Engineer: Which surface does our minibinder cover on this phosphatidylethanolamine-binding protein from Phasmatodea?

The target sequence is MRVAACFLSLLCVCVAEESCSYQLPDDFKTACGLLNLKVTSASGHTLVDDSNCDQLFSKAEFSTKPEIKYTAANTGKQYSLVMVDPDAPNHKEGQYWLHWIIANIKGSDLKDGNISLGDQVIGYHPPGPPKGTGEHRYIFLLFEQHHTNIQLTKPETRPRFPLAKWISEQEGLFCHLVAGIQFRVQFEE

The 66-residue starting binder is QQQNMSEEELEKILEQLIMEMLAEEQGLDMENEEDRKKLKKKAKKLMKEYGDDYKDYFADDIKARQ

Predicted structure:
């Protein structure tokens, strides 16, 4: 009876769930082209946005976890955030230092720039580029989740993190890479 | 001026740095004996497989703790 009622209403259609599978491009180099992600300080000041993507910033600005704002977030969805550094010493192409993974960020919280209520899969580790290793990129990637309240595979550790492989292993969980941004930090005395 | 540090001293400093990182990540307390025991076991496991990577990343922190 309820199934028949669903077939009688176009607005009440409950179709078979579509599978989502996002693949990071093999030639991924920068998050600056992804757009629409803002990094803000604890005091609410925008630190990084599309106008200053990939610029050099003070290490001190990121010593504590920032907030992340995505005003285009769908309030009916949840999001996952990943923060990585491709420039850690002795890392090969495709390997990153893993700084942060948050899952299940409500779209409403993300519109307001409040990610603290999301599930901390891998806790925030602040930028700390070693002396003599040059500028390090710190890349944020924001994924739209297929479902609310998902469980991501927890990475074993931070060094040599195989980002593309890990993303592909979240089968059916990430529909879209919807936003991204990056900034740079170098060693400071 | 270069400083020579024994491998044993370097490993102890690196272990502490990794434990501190894990404690902050997991909301554990370095002053709690049970928490420290868990953190130390995890840190030793990470050092076995990723010790050189962590040594490189924490190089300046290691120097600061000499």

Analyst: It covers a patch made mostly of loops, rich in proline and basic residues, around a tryptophan on a strand. The binder's second helix supplies most of the contacts. All structures and binding outcomes here are computer predictions, not measurements.

Engineer: How would the binder fare with Y54→N in helix 2?

Analyst: Far worse than the start, by prediction. Y54 rests against the target's W97 and P159 and hydrogen-bonds to T157. With asparagine, no reliable binding pose emerges, which suggests that the ring is an anchor.

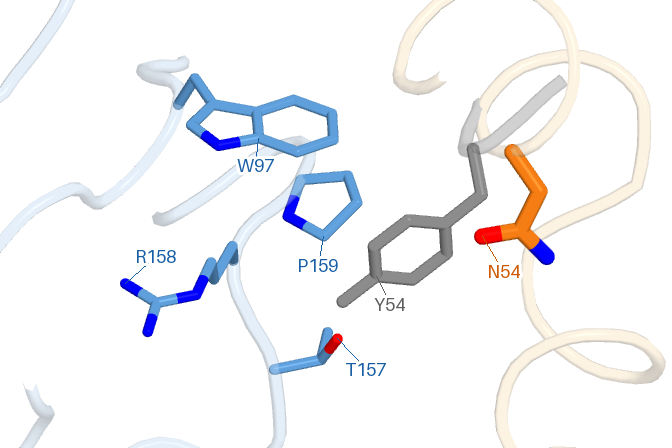
Y54→N, overlaid on the earlier pose near target W97, T157 and P159, with the old side chain gray, the new one orange and target residues blue. Here and below, any dashes link polar atoms that lie close in one sampled model; some don't hold up in repeat predictions, and the text doesn't count them.

Engineer: Does L46→Y, in the same helix, at least match the start?

Analyst: No, it is predicted to fall short. L46 only grazes the target's E156 and T157. The tyrosine variant cannot be placed with confidence, so the contacts leave the loss unexplained.

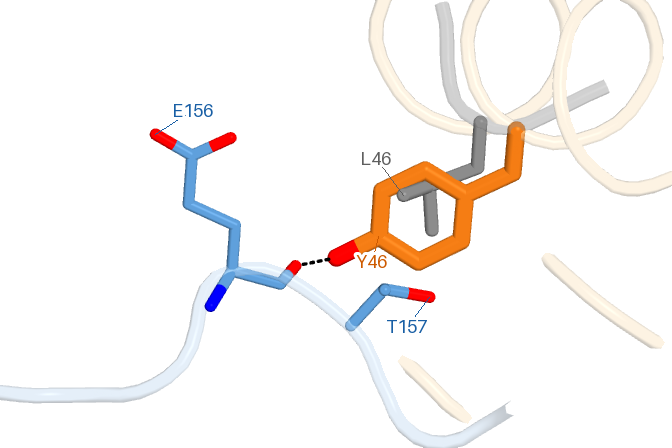
L46→Y beside target E156 and T157.

Engineer: Would D56→Y/Y57→E, also in helix 2, bind less well?

Analyst: No, it is predicted to bind better, and both substitutions carry forward. Position 56 trades a hydrogen bond to the target's N90 for packing against P130, while keeping P89. Position 57 loses its hydrogen bond to target H99 but stays against W97 and H125. Elsewhere, binder D60 gains a salt bridge to target K59 and leaves F187, while binder M21 leaves target H125. An aromatic ring suits prolines, but neither substitution can be credited alone.

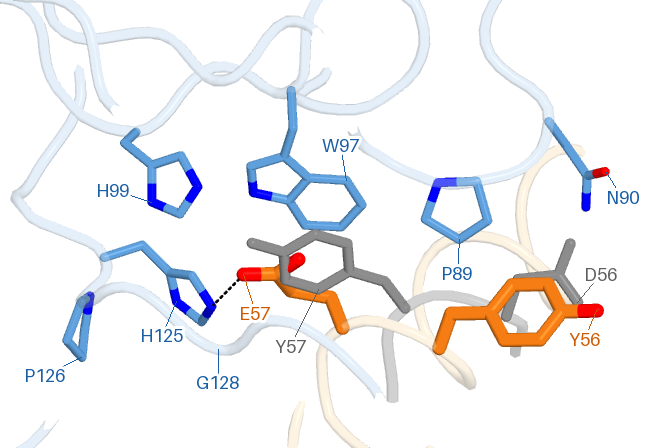
D56→Y/Y57→E among target P89, N90, W97, H99 and H125.

Engineer: How does E25→D, in helix 1, affect recognition?

Analyst: Predicted recognition improves, making this the best design so far. Aspartate keeps the salt bridge to the target's R158, adds packing against I122 and hydrogen-bonds to the backbone of G123. A backbone hydrogen bond to target K154 also appears. The shorter side chain may let the helix sit closer.

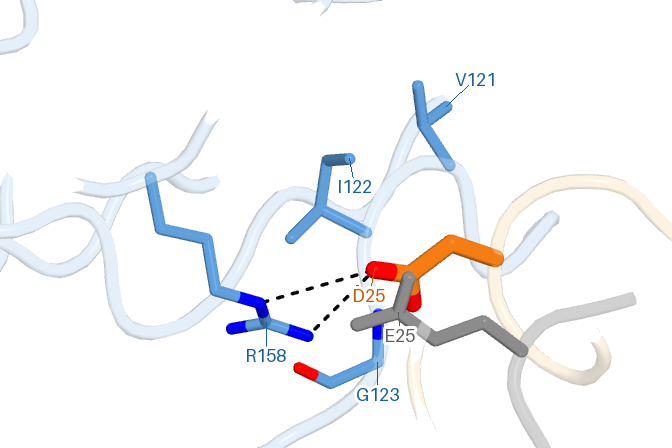
E25→D near target I122, G123 and R158.

Engineer: With D61→I, is binding tightened or loosened?

Analyst: Greatly loosened, in the model. D61, late in helix 2, only brushes the target's H125, and the variant has no dependable pose. So faint a contact does not explain the size of the loss.

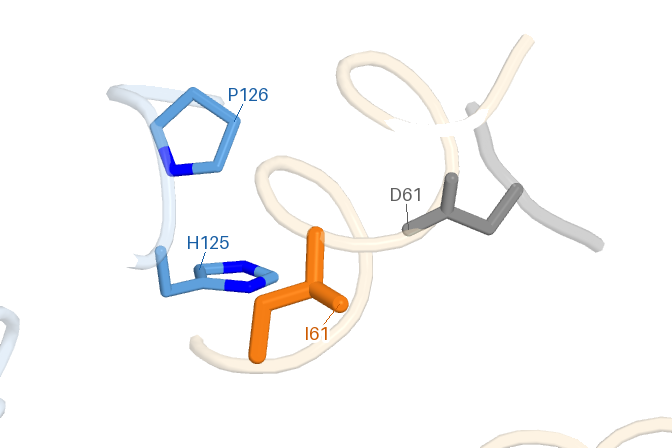
D61→I, overlaid on the earlier pose beside target H125 and P126.

Engineer: If we make D60→L next door, do we lose affinity?

Analyst: Yes, predicted affinity falls sharply. Leucine cannot replace the salt bridge from D60 to the target's K59, and no convincing complex forms. That charge pair probably helps secure this end of the helix.

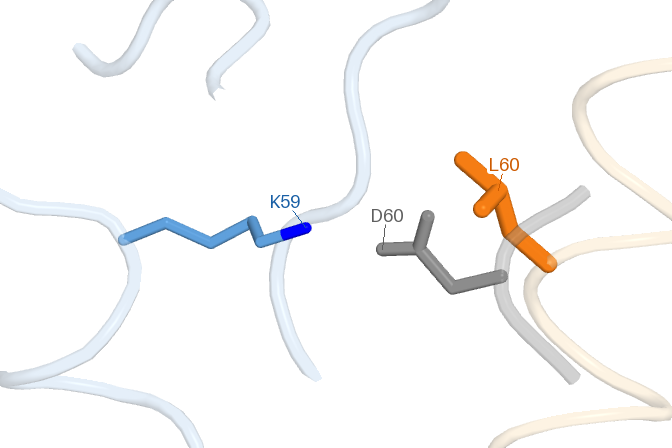
D60→L beside target K59.

Engineer: How would E57→M compare with the best design so far?

Analyst: It is expected to bind better, and it is kept. The glutamate touches the target's W97 but lies near D85, another negative charge. Methionine nestles among target A88, W97, P130 and H136, and binder F58 now reaches W97 too. Relief of repulsion and fuller nonpolar packing probably both help.

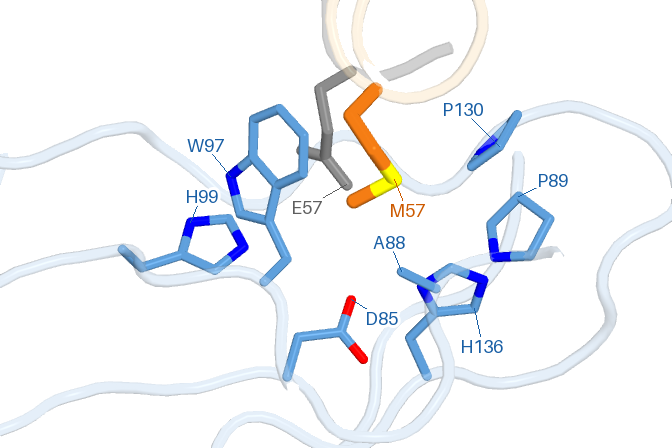
E57→M among target D85, A88, W97, P130 and H136.

Engineer: Does the neighbouring F58→R clear that new bar?

Analyst: No, the prediction puts it far below. F58 lies against the target's W97 and H125, whereas the arginine variant finds no settled position. A flexible, charged side chain seems a poor replacement among those rings.

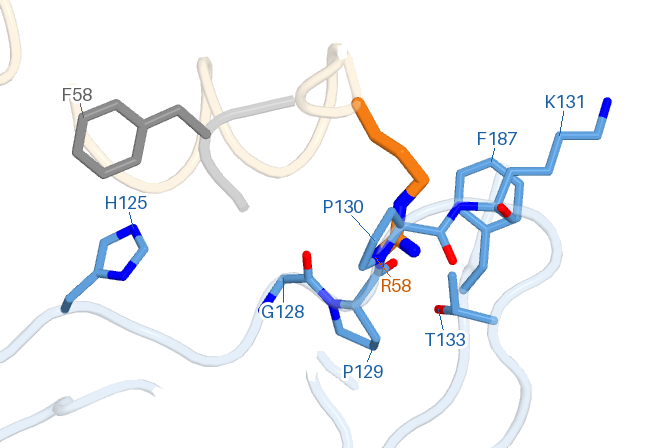
F58→R, overlaid on the earlier pose near target H125, P130 and F187.

Engineer: Would Y50→E, in helix 2, bind less well?

Analyst: Yes, according to the model. Y50 lies along the target's T157, P159 and R160. Glutamate still touches T157 and P159, hydrogen-bonds to T157 and forms a salt bridge with R160. Binder Y54 gains hydrogen bonds too, but binder Y56 loses target P89. The new polar contacts apparently do not repay the lost packing.

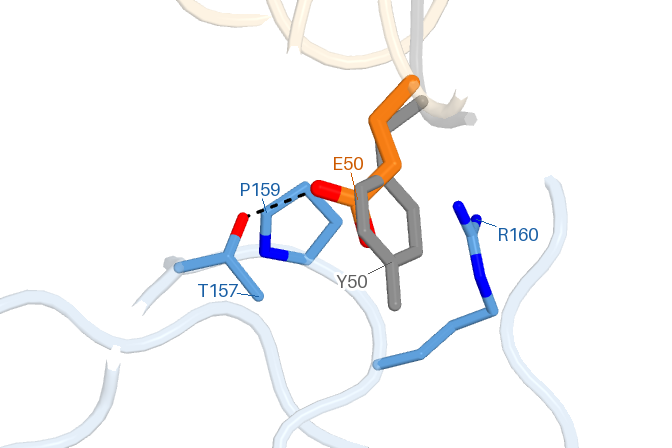
Y50→E beside target T157, P159 and R160.

Engineer: What does Y54→H do to recognition?

Analyst: Predicted recognition suffers badly. Histidine keeps contact with the target's P159 but loses W97, as does binder F58. A smaller, more polar ring seems unable to span both target residues.

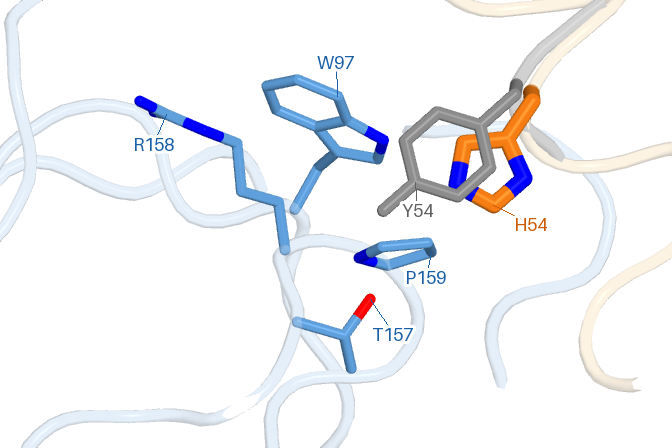
Y54→H near target W97 and P159.

Engineer: Does Y54→N tighten or loosen binding when made on the best design so far?

Analyst: It greatly loosens modelled binding, as it does on the starting design. Asparagine holds neither target W97 nor P159. Binder Y50, D53 and M57 also lose packing against target T157, P159 and A88, respectively, so Y54 appears to help seat its neighbours.

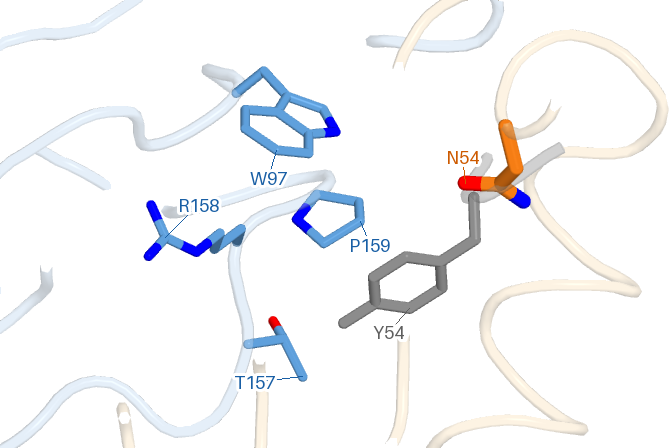
Y54→N near target W97, T157 and P159.

Engineer: Does D25→L cost us affinity?

Analyst: Yes, computed affinity drops steeply, with no trustworthy pose. Leucine's side chain can make neither the salt bridge to target R158 nor the hydrogen bond to G123. This site seems to call for an acid.

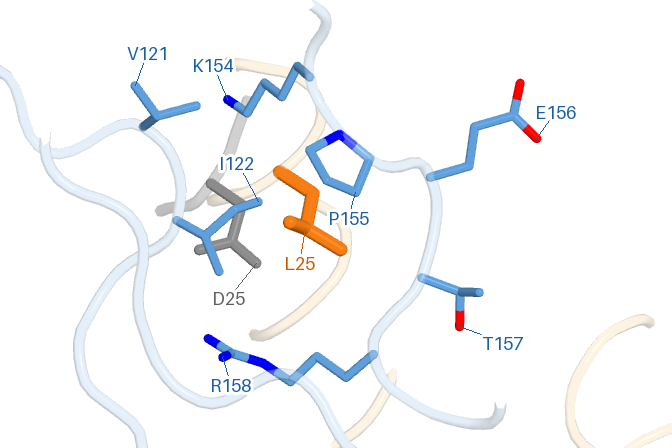
D25→L among target I122, K154 and R158.

Engineer: How would Q26→Y/K42→R fare, with a substitution in each helix?

Analyst: About on par with the best design so far, by prediction, so neither is kept. The original residues make no lasting target contact. Y26 now leans on target K154 and R42 hydrogen-bonds to the backbone of target E156, but added contacts need not bring a gain.

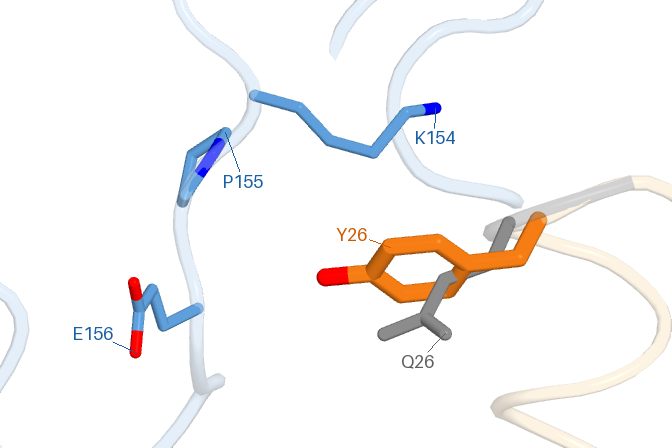
Q26→Y beside target K154, P155 and E156.

Engineer: Is L46→R at least as good as the best design so far?

Analyst: No, it is predicted to fall far short. In this design L46 packs against the target's T157, and arginine exchanges that for a hydrogen bond to the backbone of E156. Together with the tyrosine trial, this suggests a preference for a modest nonpolar side chain.

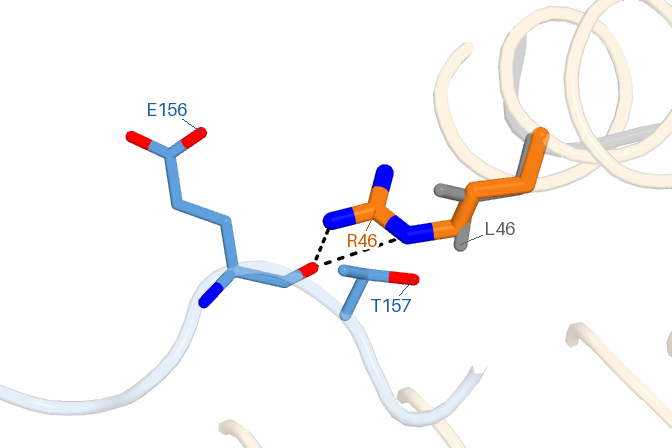
L46→R beside target E156 and T157.

Engineer: Would M57→I bind less well?

Analyst: Yes, much less well in the model. Isoleucine touches the target's W97 and H125 but gives up A88, P130 and H136, and binder F58 loses W97. Being nonpolar is apparently not enough without methionine's reach and flexibility.

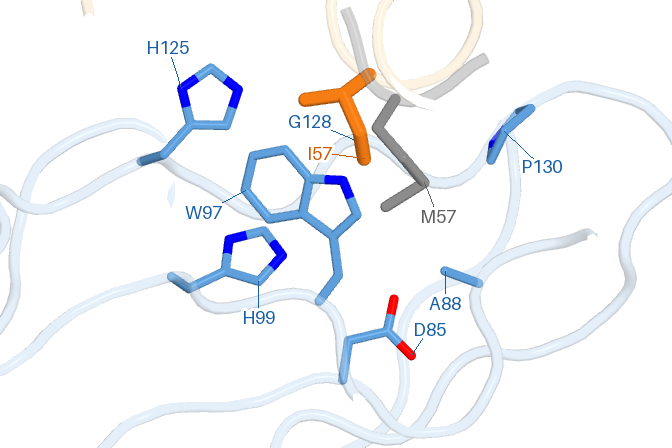
M57→I among target A88, W97, H125 and P130.

Engineer: What is the effect of E24→T, in helix 1?

Analyst: Predicted recognition is essentially unchanged, and E24 stays. Glutamate only skims the target's G123 and threonine makes no stable contact, so little seems to be at stake.

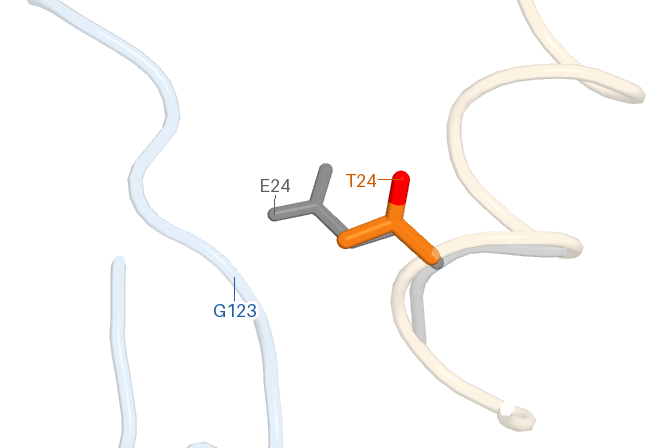
E24→T near target G123.

Engineer: Is binding tighter or looser with K44→R/D60→Q in helix 2?

Analyst: Looser, by prediction. Neither residue at position 44 holds a target contact. Q60 replaces the salt bridge to target K59 with hydrogen bonds to K59 and the backbone of E188, while binder Y54 gains one to target T157. The lost charge is a plausible cause, consistent with D60→L, though this trial does not isolate it.

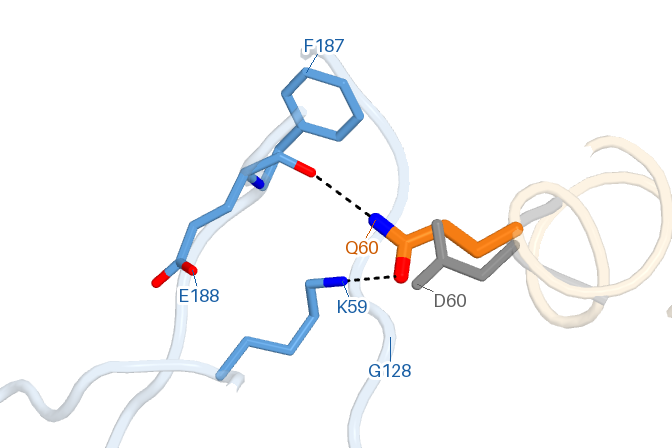
D60→Q near target K59, F187 and E188.

Engineer: Which design is best overall?

Analyst: The one carrying E25→D/D56→Y/Y57→M. It is predicted to bind far better than the start, with a confidently modelled interface.

Its sequence is QQQNMSEEELEKILEQLIMEMLAEDQGLDMENEEDRKKLKKKAKKLMKEYGDDYKYMFADDIKARQ

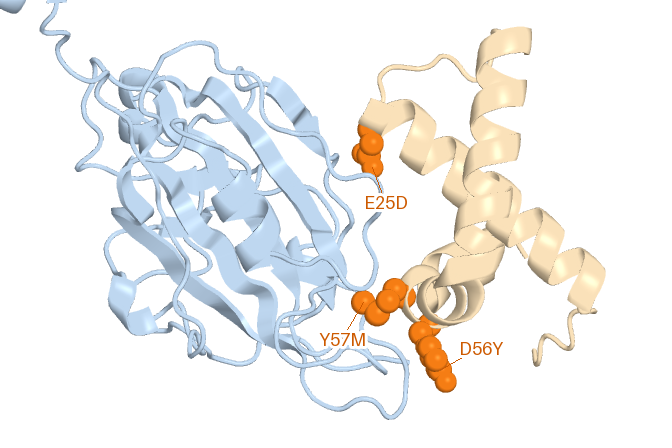
The whole final complex, with the target pale blue, the binder pale orange and the side chains of E25→D/D56→Y/Y57→M as orange spheres.

Engineer: What does this target want from a binder?

Analyst: The predictions favor a nonpolar core around the target's W97, made of tyrosine at binder position 54, flexible methionine at 57 and phenylalanine at 58. Beside it, binder L46 and Y50 cover the target loop from T157 to R160. Binder Y56 rests on target P89, though its own contribution is untested.

Around that core, they favor short acids at binder positions 25 and 60, facing the target's R158 and K59. They also favor keeping binder D61, which hydrogen-bonds to target H125 in the final model.

They argue against shrinking Y54, using isoleucine at 57, enlarging L46, putting glutamate at 50 or arginine at 58, or making those aspartates nonpolar. Extra hydrogen bonds appear to be a poor trade for established packing or a salt bridge.